User: What chemical problem does this site on cytidine deaminase from Halorussus pose for an antibody Fv?

Target: MDELIDAAREVQDDAHVPYSDYPVGAALRTADGSVYVGCNIENANYSNSLHAEEVAIAEAVKEGHREFDALAVSSARRDGVTPCGMCRQTLAEFCDDDLPVVCDEGDDTTTYTLGQLLPDTITEEMLE

Starting Fv: VH: DVQLQESGPSLVKPSQTLSLTCSVTGDSIERSVWSWIRKFPGNRLEYMGYVFYRDLTFYNPSLKSRISITRDTSKNQYYLDLNSVTTEDTATYYCANLGKGYWGQGTLVTVSA VL: DIVLTQSPATLSVTPGNSVSLSCRASQSDFIRIHWYQQKSHESPRLLIKANSKLQSGIPSRFSGSGSGTDFTLSINSVETEDFGMYFCQQDLSNPPTFGGGTKLEIK

This is the structural model for those sequences.
Amino acid sequence: MDELIDAAREVQDDAHVPYSDYPVGAALRTADGSVYVGCNIENANYSNSLHAEEVAIAEAVKEGHREFDALAVSSARRDGVTPCGMCRQTLAEFCDDDLPVVCDEGDDTTTYTLGQLLPDTITEEMLE
Amino acid sequence: DVQLQESGPSLVKPSQTLSLTCSVTGDSIERSVWSWIRKFPGNRLEYMGYVFYRDLTFYNPSLKSRISITRDTSKNQYYLDLNSVTTEDTATYYCANLGKGYWGQGTLVTVSA
Amino acid sequence: DIVLTQSPATLSVTPGNSVSLSCRASQSDFIRIHWYQQKSHESPRLLIKANSKLQSGIPSRFSGSGSGTDFTLSINSVETEDFGMYFCQQDLSNPPTFGGGTKLEIK
């Protein structure tokens, strides 16, 4: 898990964040042990900005992965980073409620389950 | 089909540097954690360290500054250097990817005068 | 470091009987245990990932369970090919650590 935090910290330096100056990095581990990283990409219409977690999972899915075993999220600017509500819904599409999500809070890390972060998300069962 | 193969000397004298190579075939080393692990006589396993994404490393504090792990993605290889060895470093050395469950066959390295 | 304590150190069993191998962790929150088998002169083989996820190609007689600090590998109806060493491992925090192992041997 600490290796995912390190990757998330490293990749956040690649973020494109001219509007918020709030870089975020994410590292997602697939069930087979591969790691995919992402950083946020902002544009002037921030509702269409790409989130770090979504960039990571999009590349993993493009490479054929559908099962994941851990996620780390990091930002150097703010303590207590967690996936946003949109990212949580995207993660819920592929990930179980027990997925560990490690959030880098500066000097500390805090681990959540995806289920702890998702009490309000739409599940596949609700759509059936 | 993924294979990991350790190569290097089987005998090293005290105070020298132990250098091993792991050659990986069937998968790229770019996207995951690549580790060195050793097994002492008596079946105790010790995690030594890893090399990872953008050459990020972790080294077990028990090895202090004696350890270095590097990689060459163009050769799909990664390396262990363990400096200033003593007889206590006698072990079977494995390269491994723990997340994927891949292990090399292991190479016994004896440190002896 | 997270310490993993395996018990018993040696377990003798007659083929056909079932066994349970214990792994205890020195910390409880979010610990996930992976289980490996190592036969003589072979490399470790991943059996169970994240407490209970049986790996592809591993017989269904193997199962993992547990939470908190207490984790168990169960082998239902042991076969002669199952004898060897079993290790638990954690990757929550660096350094990753292994248990001391349980030797499963024929009674």
């Amino acid at each position: 898990m600490d290796e995912l935090i390190d990757a998330a910290r490293e990749v956040q330096d690649d973020a494109h964040v001219p509007y918020s100056d709030y870089p975020v990095g994410a590292a997602l581990r697939t069930a087979d042990g591969s790691v995919y990283v992402g950083c946020n990409i902002e544009n002037a219409n921030y509702s269409n900005s790409l989130h770090a977690e979504e960039v990571a999972i999009a590349e993993a899915v493009k490479e054929g992965h559908r099962e994941f075993d851990a996620l780390a999220v990091s930002s150097a600017r703010r303590d207590g980073v967690t996936p946003c509500g949109m990212c949580r819904q995207t993660l819920a599409e592929f990930c179980d409620d027990d997925l560990p999500v490690v959030c880098d809070e500066g000097d500390d890390t805090t681990t959540y389950t995806l289920g702890q972060l998702l009490p309000d998300t739409i599940t596949e069962e609700m759509l059936e | 089909d993924v294979q990991l193969q350790e190569s290097g000397p089987s005998l090293v004298k005290p105070s020298q540097t132990l250098s091993l190579t792991c050659s990986v075939t069937g998968d790229s080393i770019e996207r995951s954690v690549w580790s060195w692990i050793r097994k002492f006589p008596g079946n105790r396993l010790e995690y030594m360290g890893y090399v990872f994404y953008r050459d990020l490393t972790f080294y077990n504090p028990s090895l202090k500054s004696r350890i270095s792990i590097t990689r060459d993605t163009s050769k799909n290889q990664y390396y262990l250097d363990l400096n200033s060895v003593t007889t206590e470093d006698t072990a079977t050395y494995y390269c491994a990817n723990l997340g994927k469950g891949y292990w090399g066959q292991g190479t016994l390295v004896t440190v002896s005068a | 470091d997270i310490v993993l304590t395996q018990s018993p150190a040696t377990l003798s069993v007659t083929p056909g009987n079932s066994v349970s191998l214990s792994c205890r962790a020195s910390q409880s929150d979010f610990i996930r245990i992976h289980w490996y088998q190592q036969k003589s002169h072979e490399s470790p083989r991943l059996l169970i990932k994240a407490n209970s996820k049986l790996q592809s190609g591993i017989p269904s007689r193997f199962s993992g369970s547990g939470s908190g600090t207490d984790f168990t590998l169960s082998i239902n109806s042991v076969e002669t090919e199952d004898f060897g060493m079993y290790f638990c491992q954690q990757d929550l925090s660096n350094p990753p650590t292994f248990g001391g192992g349980t030797k499963l041997e024929i009674k």

Advisor: The surface is rich in acidic side chains, with small hydrophobic groups scattered among them on helices and strands. A binder has to cover the nonpolar parts while leaving the carboxylates access to water or polar partners. All structures and outcomes here are computed, so experiments might show different effects on binding. H: and L: mark the binder's heavy and light chains, each numbered sequentially, and unprefixed residues belong to the target.

User: What happens with L:D91F and L:L92W, in CDR-L3?

Advisor: The pair is predicted to be advantageous. L:Asp91 makes a salt bridge with Arg29 and a backbone hydrogen bond with Met1, while L:Phe91 only grazes Met1 and Glu3. However, where L:Leu92 hardly reaches the target, L:Trp92 takes over that backbone bond and rests against Met1, Pro100, Val102 and Thr111. Covering this largely nonpolar patch plausibly outweighs the lost salt bridge, though the trial does not separate the substitutions. Both enter the parent sequence, the best design so far.

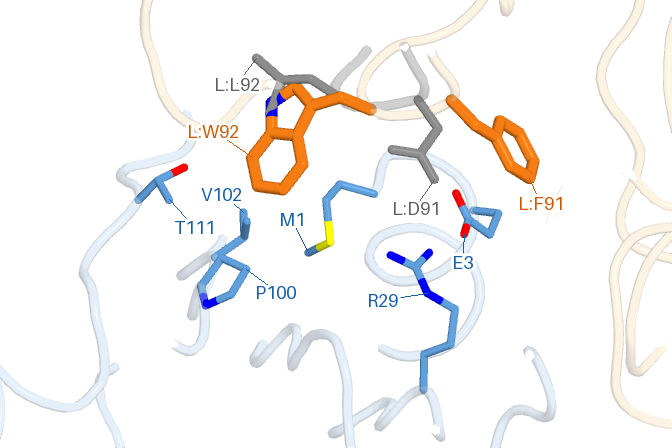
L:D91F and L:L92W near Met1, Arg29, Pro100, Val102 and Thr111, with old side chains gray, new ones orange and target residues blue. Throughout, dashed lines are the polar contacts of just the one model drawn; the discussion ignores those that don't recur across predictions.

User: And H:F52D with H:L56S, in CDR-H2?

Advisor: These are predicted to be severely damaging. In the parent sequence, H:Phe52 lies against Glu3, Ala7 and Val35, and H:Leu56 against Asp6, Ala7 and Glu10. The variant has no reliable docked structure. Removing two hydrophobic side chains and placing a carboxylate by an acidic helix could both contribute.

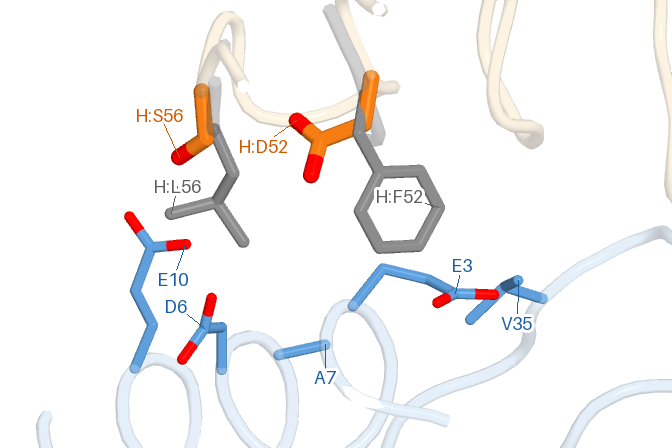
H:F52D and H:L56S with Glu3, Asp6, Ala7, Glu10 and Val35.

User: How does H:R31F, in CDR-H1, fare?

Advisor: It is predicted to be damaging. H:Arg31 touches Ser34 and Tyr36, hydrogen-bonds to the Val35 backbone and pairs with Glu59. H:Phe31 merely brushes Val35, suggesting that a rigid nonpolar ring fits poorly along this strand.

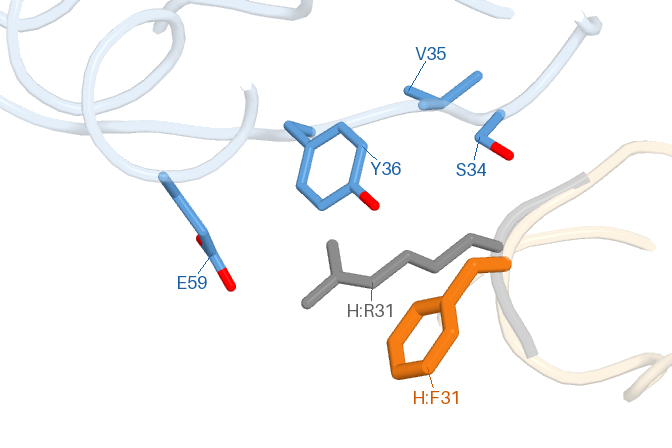
H:R31F beside Ser34, Val35, Tyr36 and Glu59.

User: What about H:R31Y together with L:N94L, in CDR-L3?

Advisor: This combination is predicted to be damaging too. H:Tyr31 keeps the backbone-to-backbone bond with Val35 but loses arginine's other contacts. L:Leu94 retains the packing and backbone hydrogen bond that L:Asn94 makes with Asp2. The visible losses point toward the heavy chain, although leucine beside a carboxylate may also carry a cost.

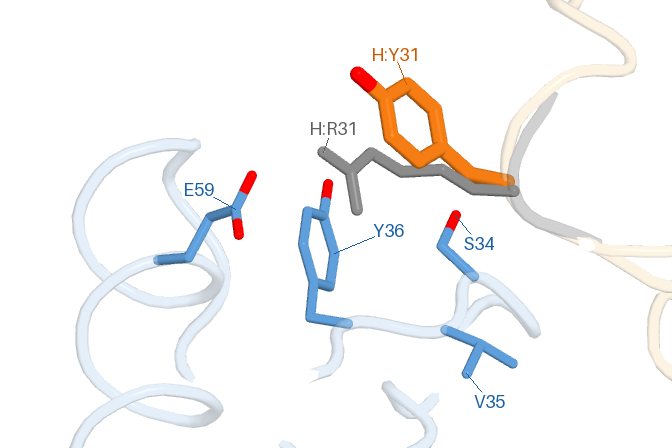
H:R31Y beside Ser34, Val35, Tyr36 and Glu59.

User: Suppose H:S32N, in CDR-H1, is combined with L:W92F.

Advisor: The predicted effect is damaging. H:Ser32 only skims Gly33, whereas H:Asn32 touches Ser34 and bonds to the Val35 backbone, but neighboring H:Arg31 loses its backbone-to-backbone bond there. L:Phe92 holds Met1 yet gives up Pro100, Val102 and Thr111, apparently too small to span the patch. Either loss could matter.

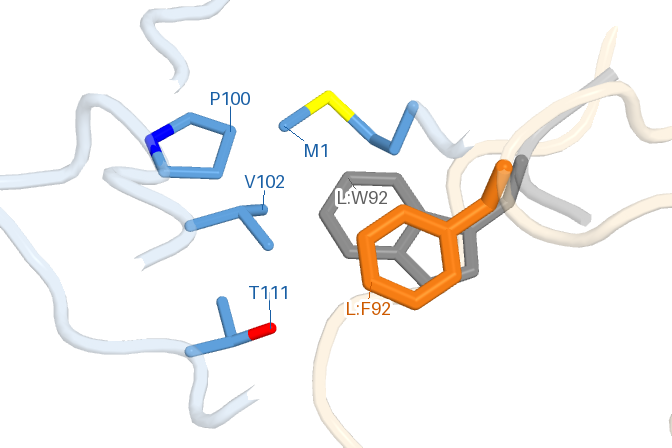
L:W92F with Met1, Pro100, Val102 and Thr111.

User: What comes of L:F30S, in CDR-L1, with L:N94I?

Advisor: Together they are predicted to be severely damaging, and the complex cannot be modelled with confidence. L:Phe30 normally lies across Thr111, Tyr112 and Thr113, a stretch of strand that serine could hardly cover. Branched isoleucine might also disturb the L:Asn94 contact with Asp2.

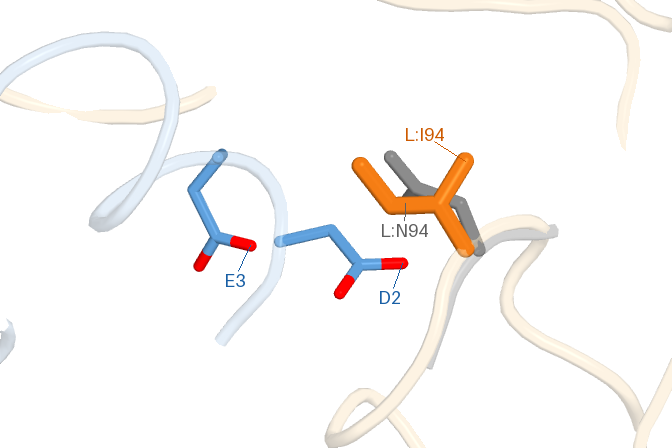
L:N94I near Asp2 and Glu3.

User: What does H:F52Y do alone?

Advisor: It is predicted to be severely damaging. One added hydroxyl leaves no dependable binding pose. The phenylalanine ring probably fits so closely among Glu3, Ala7 and Val35 that a hydroxyl finds neither room nor a partner.

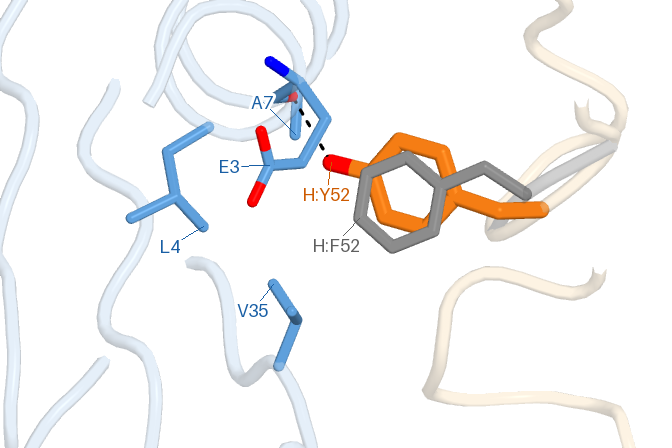
H:F52Y among Glu3, Leu4, Ala7 and Val35.

User: And H:L56M with L:W92F?

Advisor: That pairing is predicted to be damaging. H:Met56 preserves leucine's contacts with Asp6, Ala7 and Glu10, while L:Phe92 again loses Pro100, Val102 and Thr111. The recurring loss supports a need for tryptophan's larger ring, though neither trial isolates it.

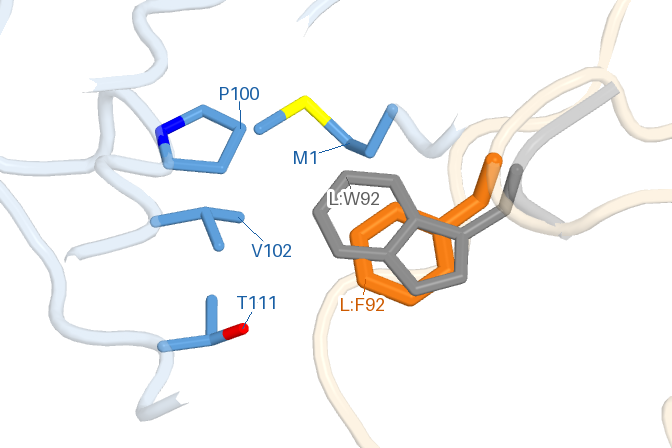
L:W92F against Met1, Pro100, Val102 and Thr111.

User: How about H:R31N?

Advisor: Asparagine is predicted to be tolerated, with essentially no change. It keeps the backbone-to-backbone bond with Val35 but drops arginine's other contacts, including the Glu59 salt bridge, while H:Lys100 gains a hydrogen bond to Ser34. The salt bridge therefore looks dispensable, and the aromatic variants may suffer from their bulky rings instead. The parent sequence keeps arginine.

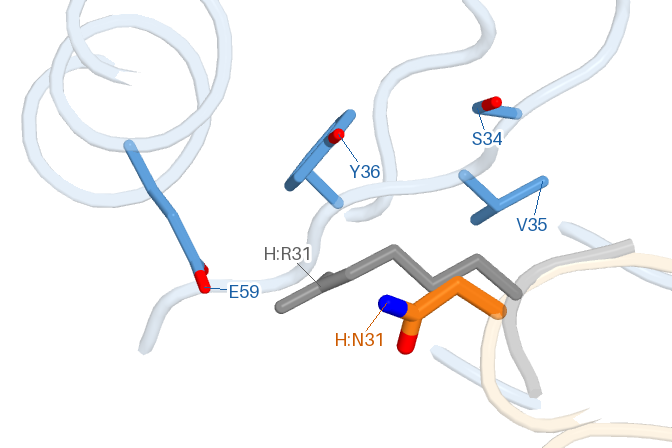
H:R31N beside Ser34, Val35, Tyr36 and Glu59.

User: What follows from H:Y53G and H:L56F, both in CDR-H2?

Advisor: The prediction is severely damaging, with no trustworthy placement of the binder. Glycine removes the H:Tyr53 ring that rests on Val37 and may loosen the loop. Phenylalanine could crowd the helix where H:Leu56 meets Asp6, Ala7 and Glu10. Their effects cannot be separated.

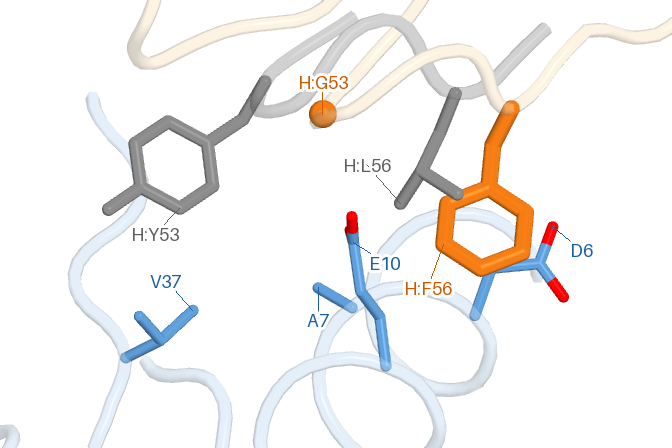
H:Y53G and H:L56F with Asp6, Ala7, Glu10 and Val37.

User: And L:S93G with L:N94S, in CDR-L3?

Advisor: These too are predicted to be severely damaging, leaving the pose uncertain. L:Ser93 scarcely touches Asp2, while L:Asn94 sits against it and bonds to it through the backbone. Such modest contacts do not explain so large an effect, though added flexibility next to L:Trp92 might.

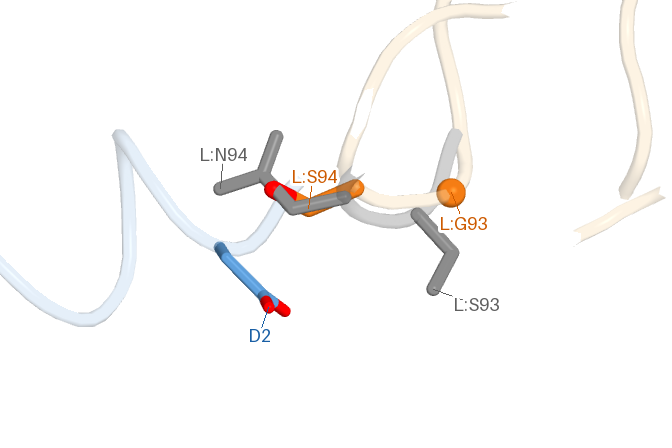
L:S93G and L:N94S near Asp2.

User: What about H:R54L in CDR-H2 with L:R32I in CDR-L1?

Advisor: Both together are predicted to be tolerated, making little difference. H:Leu54 still leans on Glu10 but lacks arginine's salt bridge to Asp14. L:Arg32 only grazes Asp98 and Pro100, and L:Ile32 makes no lasting contact. Neither charge seems essential, perhaps because water competes for these partners. The parent sequence stays unchanged.

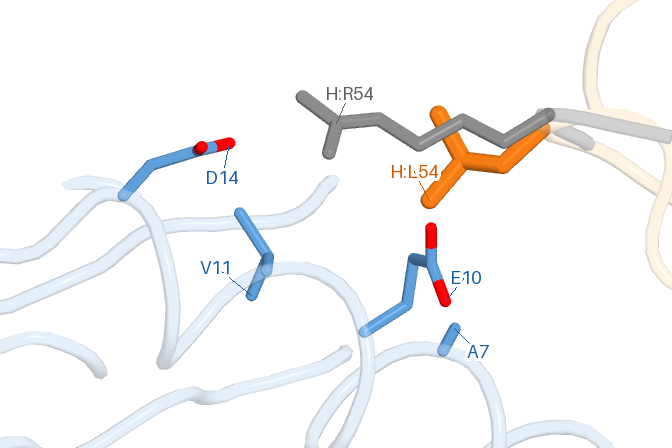
H:R54L near Ala7, Glu10, Val11 and Asp14.

User: How do H:G99H in CDR-H3 and L:P96Y in CDR-L3 fare?

Advisor: They are predicted to be advantageous. Neither original residue touches the target consistently. H:His99 now rests against Arg29, and L:Tyr96 hydrogen-bonds to Glu3 and the Met1 backbone. Larger side chains with polar groups appear to fill unused space beside charged residues. The credit is shared, and both join the parent sequence.

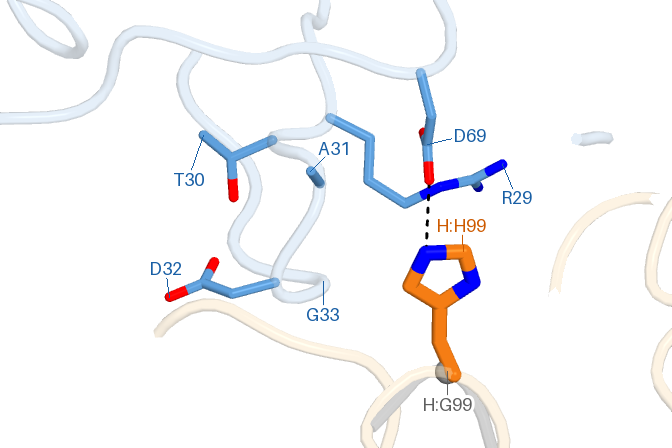
H:G99H near Arg29, Ala31, Asp32, Gly33 and Asp69.

User: What is the effect of H:F52K?

Advisor: Lysine is predicted to be severely damaging, and no convincing complex emerges. Although a positive charge might seem to suit Glu3, a flexible charged chain probably cannot replace the ring's fit against Ala7 and Val35.

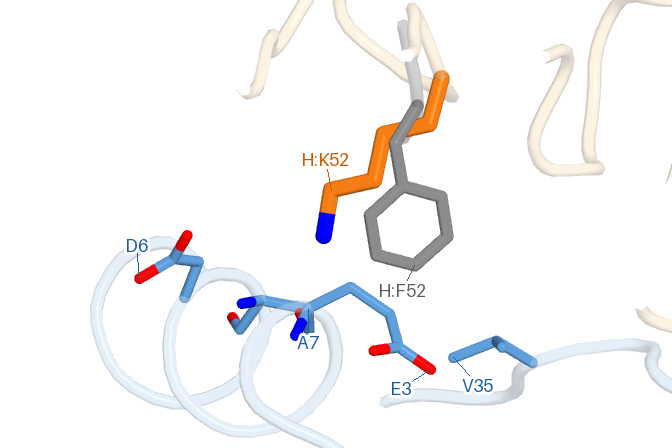
H:F52K laid onto the earlier design's pose, with Glu3, Asp6, Ala7 and Val35.

User: And L:K49R, in the framework?

Advisor: This substitution is predicted to be advantageous and is carried forward. In the parent sequence, L:Lys49 only hydrogen-bonds to the Ala31 backbone. L:Arg49 keeps that bond, nestles against Ala31 and forms a salt bridge with Asp69, which L:Lys53 now engages too. L:Tyr96 loses its bond to Met1. The broad guanidinium group plausibly serves a backbone carbonyl and a carboxylate at once.

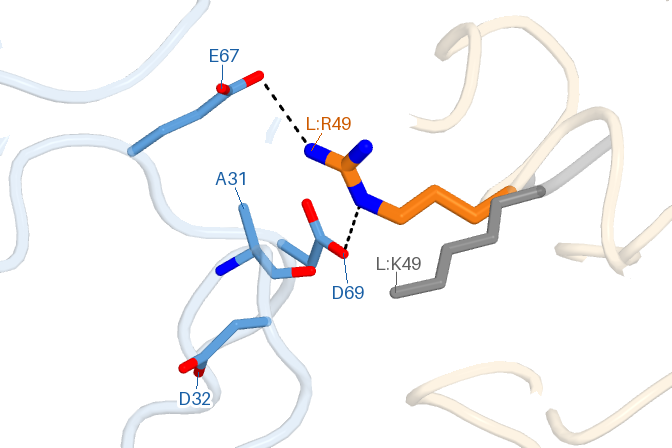
L:K49R with Ala31, Asp32, Glu67 and Asp69.

User: Which design is best overall?

Advisor: The one carrying L:D91F, L:L92W, H:G99H, L:P96Y and L:K49R. It is predicted to be far better than the start, with a confidently modelled interface.

Final Fv: VH: DVQLQESGPSLVKPSQTLSLTCSVTGDSIERSVWSWIRKFPGNRLEYMGYVFYRDLTFYNPSLKSRISITRDTSKNQYYLDLNSVTTEDTATYYCANLHKGYWGQGTLVTVSA VL: DIVLTQSPATLSVTPGNSVSLSCRASQSDFIRIHWYQQKSHESPRLLIRANSKLQSGIPSRFSGSGSGTDFTLSINSVETEDFGMYFCQQFWSNPYTFGGGTKLEIK

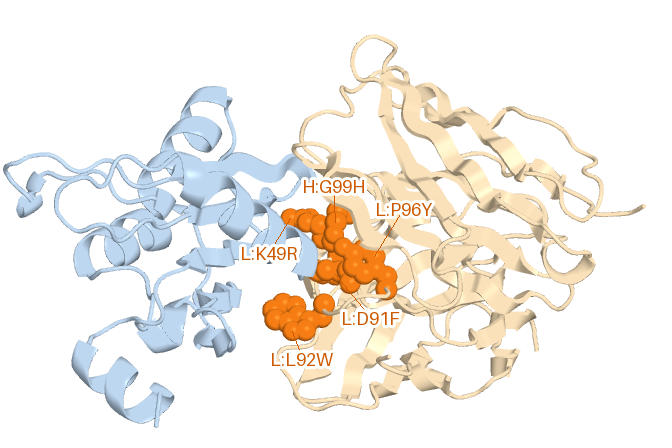
The whole final complex, with the target pale blue, the binder pale orange and side chains that differ from the start as orange spheres.

User: So what does this target want from a binder?

Advisor: The predictions favor closely fitted aromatic rings on its nonpolar patches. The clearest case is H:Phe52 against Ala7 and Val35, followed by L:Trp92 across Met1, Pro100, Val102 and Thr111. Paired substitutions also suggest keeping L:Phe30 on the Thr111 strand, H:Tyr53 on Val37, H:Leu56 on the helix, and L:Ser93 and L:Asn94 by Asp2.

Around these, they favor polar side chains that reach specific partners: L:Arg49 for Ala31 and Asp69, and, as a pair, H:His99 for Arg29 and L:Tyr96 for Glu3. Positive charge is not needed everywhere, since the salt bridges to Glu59 and Asp14 appear expendable, and H:31 accepts arginine or asparagine. The predictions argue against a hydroxyl or charge at H:52, an aromatic ring at H:31, a smaller ring at L:92 and, more tentatively, glycine in the contacting parts of CDR-H2 and CDR-L3.